# Reading an Antibody Interface on HlyU, One Edit at a Time

An arginine stands in a loop at the centre of this site, and the antibody surrounds it with a carboxylate and two tyrosines. The target is HlyU, a transcriptional activator from Hyphomicrobiales. The binder is an antibody Fv, a VH domain paired with a VL domain. Every structure and every effect on binding described here is computed by a prediction model; none has been measured in a laboratory.

Target, HlyU: MSFLKSLFGRKEAKPAGPAGPLKSIEYKGFTIHATPFPEGGQQQLSGVIEKEIDGEMKSHRFIRADRFPGAEEAADFAIAKARQLIDEQGERLFK

Starting binder, VH and VL: VH: DVKLVESGGGLVKLGGSLKLSCAASGFTFSSYDMSWVRQTPEKRLELVAVIYNDGSTAYYPDTVKGRFTISRDNAQNTLYLQMSSLKSEDTALYYCARTSIYAIGGYDYWGQGTTLTVSS VL: DVVMTQTPLSLPVSLGDQASISCRSSQSLLFSNGINYLHWYLQKPGQSPKLLIYKASNRESGVPDRFSGSGSGTDFTLKISRVEAEDLGVYFCSQSLFDPYTFGGGTKLEIK

This is the structural model for those sequences.
Amino acid sequence: MSFLKSLFGRKEAKPAGPAGPLKSIEYKGFTIHATPFPEGGQQQLSGVIEKEIDGEMKSHRFIRADRFPGAEEAADFAIAKARQLIDEQGERLFK
Amino acid sequence: DVKLVESGGGLVKLGGSLKLSCAASGFTFSSYDMSWVRQTPEKRLELVAVIYNDGSTAYYPDTVKGRFTISRDNAQNTLYLQMSSLKSEDTALYYCARTSIYAIGGYDYWGQGTTLTVSS
Amino acid sequence: DVVMTQTPLSLPVSLGDQASISCRSSQSLLFSNGINYLHWYLQKPGQSPKLLIYKASNRESGVPDRFSGSGSGTDFTLKISRVEAEDLGVYFCSQSLFDPYTFGGGTKLEIK
């Protein structure tokens, strides 16, 4: 194993998806991350809802089939949908 | 070509249970959000449940929340609706519908429907 | 829930007439991307609903150009420039911006 592969592999152990969320906001004690990703020349709707509960980070990922021409548009819609999910389900999202 | 075929409807007494199925073919099932939409005897259309393409998230309107469960088997290309505590208001024609990837919430294909009748 | 109100409930026409159907929503369906998440369906007698217009003004594949959708925000219109016998049935609008997705009560297009 080369030193460079070990060094970069360890630092770059995250999935090959987006280089982090495009947008993140706080909503009713939850953190919403908009994580759209390229699919077929468009951007697929994707997000993560997080909340720290009893010292443990809980998360819920959602992926919709819907696609958008741009990442900003997909991110804005992901945030709108995440707020709706939080309003309806709250902490039940973390089954 | 895209096909959606519902089954499992029938006559059920108040408070009873029934499970509906929808067999999908002609498209990559796991790429689409799927819904159950019902048409009442008054011909009104109502969303009953939606499930995201990967099965990660489901949504229910208040009228059925806690009584109905939507699920999917992406390996078998099948959508399900488990119904319990049935009420007379649940009498309807139940459609399986596919969400268009180009029109969020636009249902580009519908099955023929399966009828649920809830009798007293 | 977002209430979708259609008018008229019944629209009697002669073949060849123009028809116009209104749909109003209790909340704006215009999202920050400039898109209205409003859709139109036709349910012909004995058939399942079929998508006609998506995102307010886009015709679904195979829909004749005599159908057009317009409007923005809370007020939307479906127009049929020359009604044909195959256009008869019940028209529904729906919204997909707010959960739960909701439908209008329907407009029956029928012959005078």
């Amino acid at each position: 194993m080369s030193f460079l592969k070990s060094l970069f592999g360890r630092k770059e152990a995250k999935p090959a998806g987006p280089a982090g969320p495009l947008k993140s906001i706080e909503y009713k004690g939850f953190t919403i991350h908009a994580t759209p990703f390229p699919e077929g020349g468009q951007q697929q709707l994707s997000g993560v809802i997080e909340k720290e509960i009893d010292g443990e980070m809980k998360s819920h990922r959602f992926i919709r089939a819907d696609r958008f021409p741009g990442a900003e548009e997909a991110a804005d819609f992901a945030i709108a949908k995440a707020r709706q999910l939080i309003d309806e389900q709250g902490e039940r999202l973390f089954k | 070509d895209v096909k959606l075929v519902e089954s499992g409807g029938g006559l059920v007494k108040l408070g009873g249970s029934l499970k509906l199925s929808c067999a999908a073919s002609g498209f990559t099932f796991s790429s689409y959000d799927m819904s159950w939409v019902r048409q009442t005897p008054e011909k009104r259309l109502e969303l009953v449940a939606v499930i995201y393409n990967d099965g990660s998230t489901a949504y229910y309107p208040d009228t059925v929340k806690g009584r109905f469960t939507i699920s999917r088997d992406n390996a078998q290309n099948t959508l399900y609706l488990q119904m319990s505590s049935l009420k007379s208001e649940d009498t309807a024609l139940y459609y399986c519908a596919r969400t268009s990837i180009y029109a969020i919430g636009g249902y580009d294909y519908w099955g023929q429907g399966t009828t649920l009748t809830v009798s007293s | 829930d977002v209430v979708m109100t259609q008018t008229p409930l019944s629209l009697p026409v002669s073949l060849g007439d123009q028809a116009s159907i209104s749909c109003r929503s209790s909340q704006s369906l215009l999202f920050s991307n400039g898109i209205n998440y409003l859709h139109w369906y036709l349910q012909k007698p004995g058939q399942s609903p079929k998508l006609l217009i998506y995102k307010a003004s886009n015709r679904e594949s195979g829909v004749p150009d005599r159908f057009s959708g317009s409007g923005s925000g809370t007020d939307f219109t479906l127009k049929i420039s020359r009604v044909e016998a195959e256009d008869l049935g019940v028209y529904f609008c729906s919204q997909s911006l707010f959960d739960p997705y909701t439908f209008g009560g329907g407009t029956k297009l029928e012959i005078k």

Residues are numbered sequentially along each chain. The arginine is target Arg64. Near it lie the strand residues His60, Phe62 and Ile63, and beyond them a helix that carries Phe77, Lys81 and Gln84. In the starting model VH covers the loop and strand, while VL lies mostly against the helix. Each mutant below is compared with the incumbent, the best design so far.

## 1. VL Leu97→His

VL Leu97 packs against target Phe77, and its backbone hydrogen-bonds to Gln84. The edit puts histidine there. Were the binder to take on VL Leu97→His, the predicted result would be a large loss of binding. The model finds no dependable placement for the mutant, so no new contacts can be read. Histidine is more polar than leucine, which probably suits Phe77 less well. The starting design remains the incumbent.

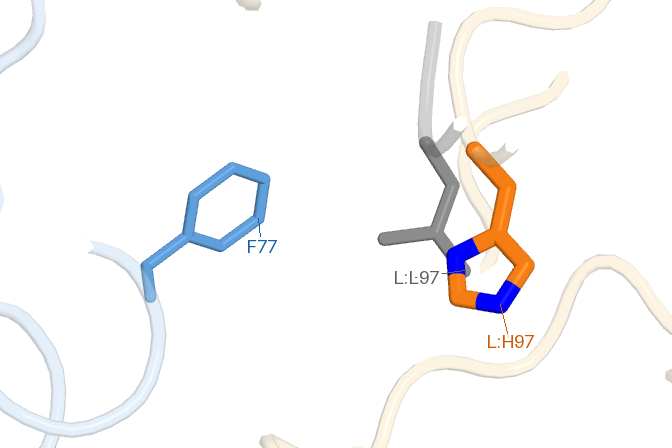
VL Leu97→His near target Phe77, laid onto the earlier design's pose, with the old side chain gray, the new one orange and the target blue. Each close-up shows one of several predicted models, with close polar atoms joined by dashes; the text goes by what most predictions agree on, which may be fewer bonds.

## 2. VL Asp99→Tyr

VL Asp99 forms a salt bridge with target Lys81, and its backbone hydrogen-bonds to Gln84. The edit substitutes tyrosine. In the VL Asp99→Tyr variant, the modelled bond with the target is weaker than in the incumbent. Again the pose is too uncertain to interpret. Tyrosine has no negative charge to offer Lys81, a likely part of the cost. The incumbent is unchanged.

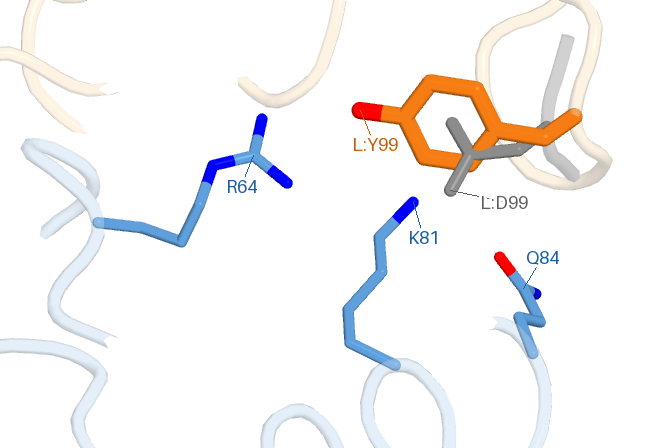
VL Asp99→Tyr near target Arg64, Lys81 and Gln84, laid onto the earlier design's pose.

## 3. VH Asp33→Met / VL Phe98→Lys

VH Asp33 packs on target Arg64 and pairs with its charge, though it also sits close to the like-charged Asp66. VL Phe98 only grazes Gln84. Probably, Asp33→Met/Phe98→Lys leaves the binder gripping the target far less tightly, by the model's estimate. Neither new side chain has a trustworthy position. Methionine cannot pair with Arg64's charge, which may contribute, but the two edits are not separated. The starting design stays the incumbent.

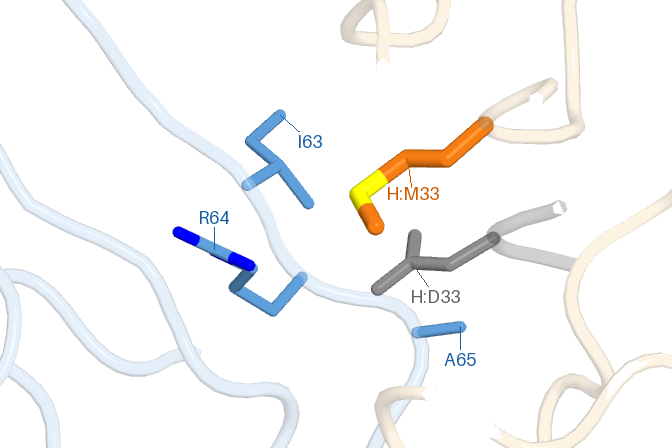
VH Asp33→Met near target Ile63, Arg64 and Ala65.

## 4. VH Asn53→Leu

VH Asn53 lies near target Gln44, Ile63, Arg64 and Ala65 without making much contact with any of them. The edit exchanges its polar amide for a hydrophobic side chain. Under VH Asn53→Leu, predicted binding to the target is far better. Leu53 now packs on Ile63, Arg64 and Ala65. Nearby, VH Asp33 gains packing on Ala65 but gives up its salt bridge with Arg64. Leucine probably suits the nonpolar surfaces of Ile63 and Ala65 better than asparagine does. This mutant becomes the incumbent, and Leu53 is carried forward.

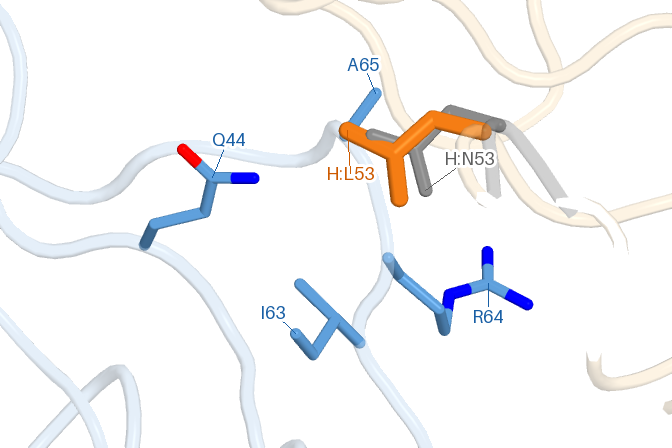
VH Asn53→Leu near target Gln44, Ile63, Arg64 and Ala65.

## 5. VH Asp33→Arg / VL Tyr37→Trp

In the new incumbent, VH Asp33 packs on target Arg64 and Ala65, and its side chain hydrogen-bonds to the backbone of Ala65. VL Tyr37 packs on Phe77. Asp33→Arg/Tyr37→Trp in the binder, when compared with the incumbent, produces much looser predicted binding. No reliable pose emerges for either replacement. Arg33 would bring a positive charge towards Arg64, a plausible source of repulsion, though the tryptophan may matter too. The incumbent holds.

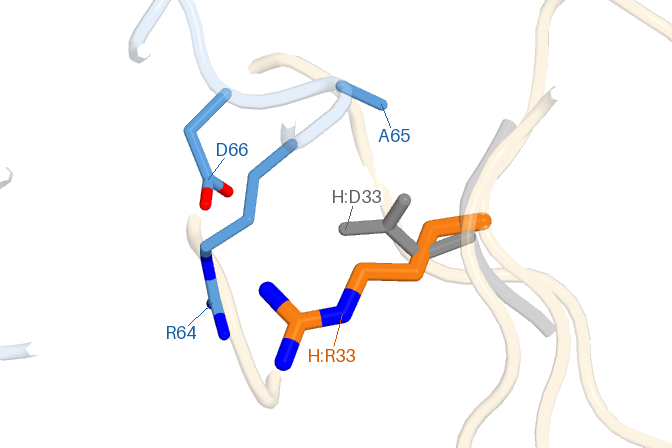
VH Asp33→Arg near target Arg64, Ala65 and Asp66, laid onto the earlier design's pose.

## 6. VL Phe31→Ser / VL Asp99→Leu

VL Phe31 packs on target Asp76 and Phe77. VL Asp99 keeps its salt bridge with Lys81, its backbone hydrogen bond to Gln84 and some packing on Gln84. Were the binder to take on Phe31→Ser/Asp99→Leu, the predicted result would be a large loss of binding. The new contacts cannot be modelled with any assurance. Leucine, like the tyrosine tried earlier at position 99, cannot pair with Lys81; how much the serine adds is unknown. The incumbent is retained.

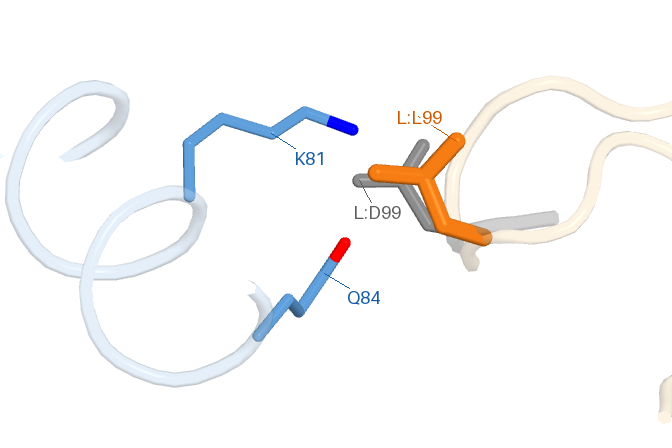
VL Asp99→Leu near target Lys81 and Gln84, laid onto the earlier design's pose.

## 7. VH Ser56→Arg / VL Tyr37→Lys

VH Ser56 sits beside target His60 and Arg61 with little contact, while VL Tyr37 packs on Phe77. In the Ser56→Arg/Tyr37→Lys variant, the modelled bond with the target is much weaker than in the incumbent. Arg56 does gain a side-chain hydrogen bond to the backbone of Arg61, VH Asp33 regains its salt bridge with Arg64, and VH Asp54 bonds to the backbone of Ile63. Against this, Lys37 hardly meets Phe77, VL Leu97 loses its packing there, and VH Ile104 loses its packing on Asp66. A charged lysine is probably a poorer partner for Phe77 than an aromatic ring. The incumbent stands.

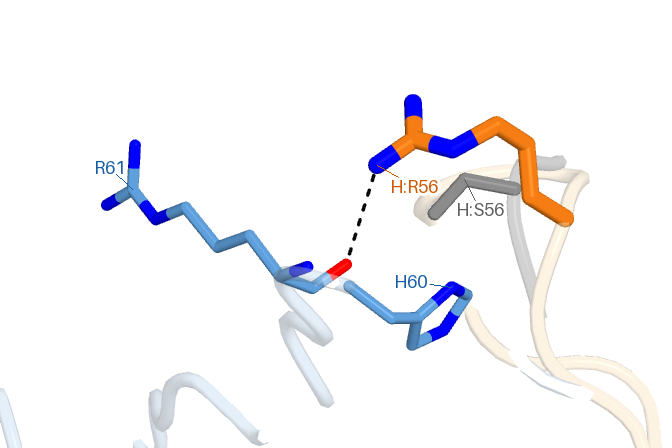
VH Ser56→Arg near target His60 and Arg61.

## 8. VH Tyr52→Phe / VH Ser100→Tyr

VH Tyr52 packs on target Phe62, Ile63 and Arg64 and hydrogen-bonds to Arg64. VH Ser100 is merely close to Asp66. Probably, Tyr52→Phe/Ser100→Tyr leaves the binder holding the target less tightly, according to the prediction. Phe52 still packs on Phe62 and Arg64, but the hydrogen bond and the packing on Ile63 are gone, and Tyr100 makes no more of Asp66 than serine did. Phenylalanine lacks the hydroxyl, which may explain part of the loss. It comes despite a restored Asp33–Arg64 salt bridge and a new backbone hydrogen bond from VL Ser96 to Lys81. Neither edit is kept.

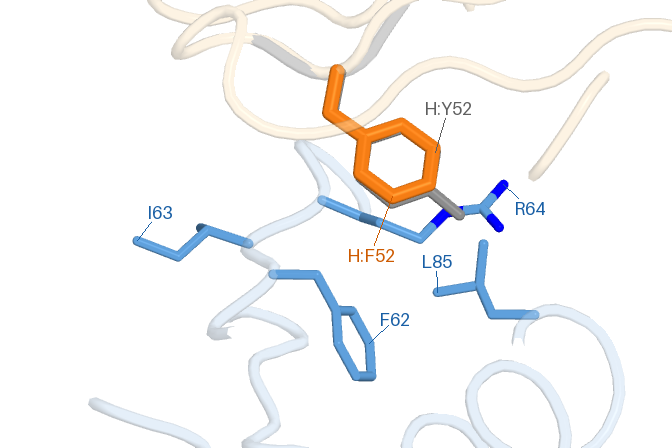
VH Tyr52→Phe near target Phe62, Ile63, Arg64 and Leu85.

## 9. VH Thr57→Gln / VL Tyr101→Asp

VH Thr57 hydrogen-bonds to target His60 and packs on Phe62 and Leu85. VL Tyr101 hydrogen-bonds to Arg64. Under Thr57→Gln/Tyr101→Asp, predicted binding to the target is worse. Gln57 keeps the bond to His60 and the packing on Leu85 but not that on Phe62, and Asp101 finds no lasting partner. The lost bond to Arg64 may be one cause, but the pair cannot be divided. The incumbent remains.

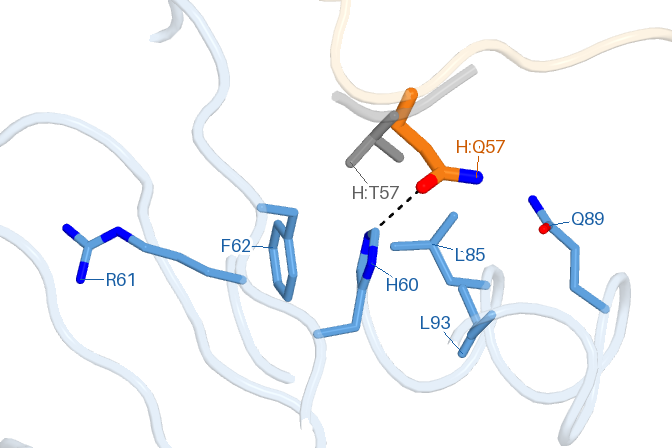
VH Thr57→Gln near target His60, Phe62 and Leu85.

## 10. VH Ile101→Pro

VH Ile101 packs on target Ala65 and Arg67, and its backbone hydrogen-bonds to the backbone of Arg67. The edit introduces proline. VH Ile101→Pro in the binder, when compared with the incumbent, produces equivalent predicted binding. The backbone bond persists, while the packing on Ala65 and Arg67 disappears. The contacts alone do not show what offsets that loss. Ile101 stays in the incumbent.

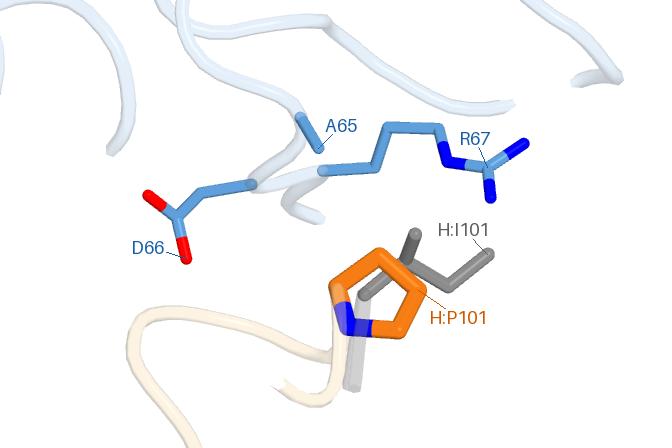
VH Ile101→Pro near target Ala65, Asp66 and Arg67.

## 11. VH Thr57→Lys

VH Thr57, with its hydrogen bond to target His60 and its packing on Phe62 and Leu85, now changes alone. Were the binder to take on VH Thr57→Lys, the predicted result would be a loss of binding. Lys57 packs on His60 but makes none of threonine's former contacts. Nearby, VH Tyr52 loses its hydrogen bond to Arg64 and its packing on Phe62, and VH Asp33 no longer packs on Arg64. A charged lysine probably fits less well beside Phe62 and Leu85. Threonine is retained.

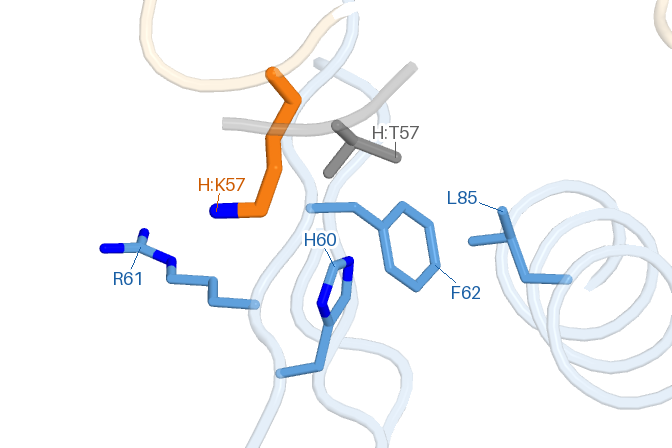
VH Thr57→Lys near target His60, Phe62 and Leu85.

## 12. VL Tyr37→Phe / VL Leu97→Tyr

Both VL residues pack on target Phe77, and the backbone of Leu97 hydrogen-bonds to Lys81 and Gln84. In the Tyr37→Phe/Leu97→Tyr variant, the modelled bond with the target is weaker than in the incumbent. Yet Phe37 and Tyr97 both still pack on Phe77, and both backbone bonds survive. The listed contacts therefore leave the loss unexplained. The incumbent is unchanged.

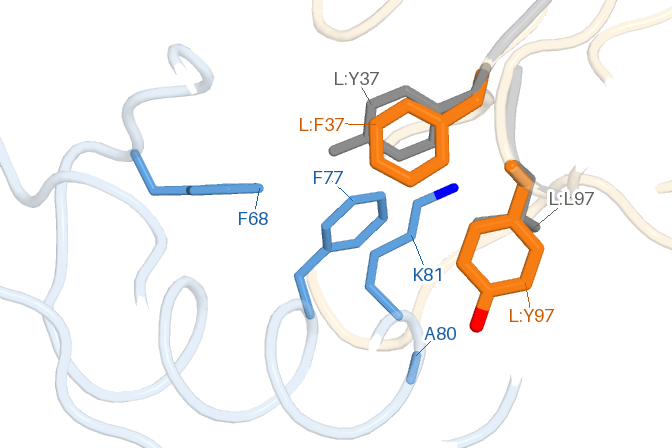
VL Leu97→Tyr and Tyr37→Phe near target Phe77, Lys81 and Gln84.

## 13. VH Leu53→Ala / VL Asn33→Arg

VH Leu53 packs on target Ile63, Arg64 and Ala65. VL Asn33 packs on Glu73 and hydrogen-bonds to it. Probably, Leu53→Ala/Asn33→Arg leaves the binder holding the target far less tightly, as modelled. Ala53 only brushes Ile63 and Ala65, whereas Arg33 packs on Glu72 and Glu73 and forms a salt bridge with Glu72. Alanine's smaller hydrophobic surface is a likely contributor, though the arginine's share is unknown. Leu53 and Asn33 both stay.

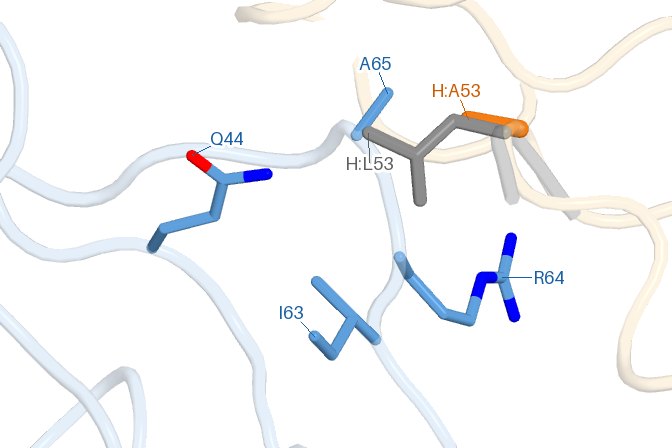
VH Leu53→Ala near target Gln44, Ile63, Arg64 and Ala65.

## 14. VH Asp33→Ile / VL Ile35→Leu

VH Asp33 packs on target Arg64 and Ala65 and hydrogen-bonds through its side chain to the backbone of Ala65. VL Ile35 is only near Glu73. Under Asp33→Ile/Ile35→Leu, predicted binding to the target is far worse. The model gives no firm position for either new side chain. Isoleucine cannot replace aspartate's polar bond, a reasonable but unisolated explanation. The incumbent holds.

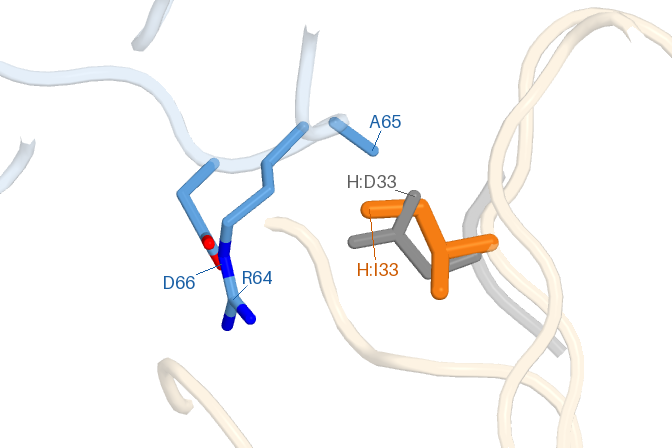
VH Asp33→Ile near target Arg64, Ala65 and Asp66, laid onto the earlier design's pose.

## 15. VH Ile101→Pro / VH Tyr102→Ile

VH Ile101 packs on target Ala65 and Arg67 and shares a backbone-to-backbone hydrogen bond with Arg67. Its neighbour Tyr102 only approaches Gln42. Ile101→Pro/Tyr102→Ile in the binder, when compared with the incumbent, produces tighter predicted binding. Pro101 keeps the packing but not the backbone bond, Ile102 has no lasting contact, and VL Leu97 loses its backbone bond to Lys81. The contacts do not account for the gain. Proline alone made no difference, so the benefit appears only with Ile102 present; whether Ile102 would suffice by itself is untested. Both edits are carried forward.

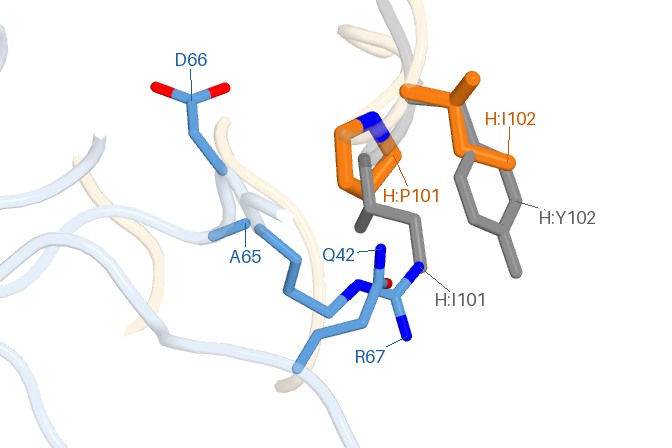
VH Ile101→Pro and Tyr102→Ile near target Gln42, Ala65, Asp66 and Arg67.

## The best design

The last mutant is the overall best. It differs from the start by VH Asn53→Leu, Ile101→Pro and Tyr102→Ile, and its predicted binding is far better than the starting design's.

Final binder, VH and VL: VH: DVKLVESGGGLVKLGGSLKLSCAASGFTFSSYDMSWVRQTPEKRLELVAVIYLDGSTAYYPDTVKGRFTISRDNAQNTLYLQMSSLKSEDTALYYCARTSPIAIGGYDYWGQGTTLTVSS VL: DVVMTQTPLSLPVSLGDQASISCRSSQSLLFSNGINYLHWYLQKPGQSPKLLIYKASNRESGVPDRFSGSGSGTDFTLKISRVEAEDLGVYFCSQSLFDPYTFGGGTKLEIK

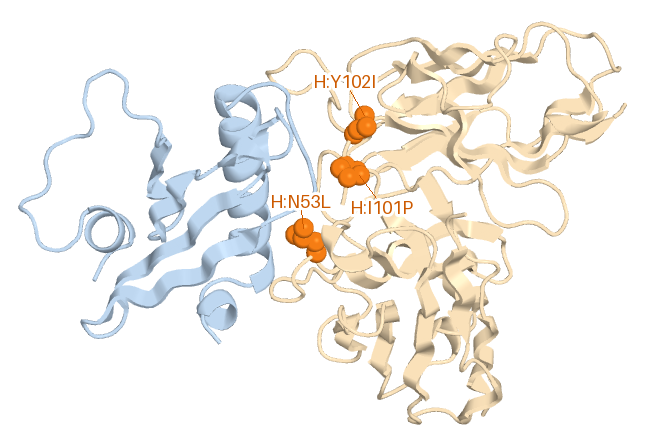
The whole final complex, with the target pale blue, the binder pale orange and the side chains that differ from the start as orange spheres.

## What this target wants from a binder

The predictions favor a hydrophobic side chain at VH 53, against target Ile63 and Ala65. Leucine clearly surpasses asparagine there, and alanine appears too small, though it was tried only alongside another edit. At VH 33 they favor aspartate beside Arg64 and Ala65: methionine, arginine and isoleucine all accompany large predicted losses, each with a second edit present. At VH 57 they favor compact threonine between His60, Phe62 and Leu85; lysine is worse alone, and glutamine is worse in a pair. Tyrosine at VH 52, able both to pack and to hydrogen-bond to Arg64, also looks worth keeping.

On the VL side, Phe77 calls for nonpolar or aromatic neighbours. Leucine is favored at VL 97, where histidine alone is costly. Tyrosine is favored at VL 37, although its replacements were never tested singly. Lys81 calls for a negative charge, supplied by VL Asp99.

What to avoid, then, is a positive charge facing Arg64, a polar or charged group against Phe77, and the loss of the acid opposite Lys81. VH 101 and 102 tolerate change, and proline with isoleucine is the favored pair, for reasons the contacts leave open.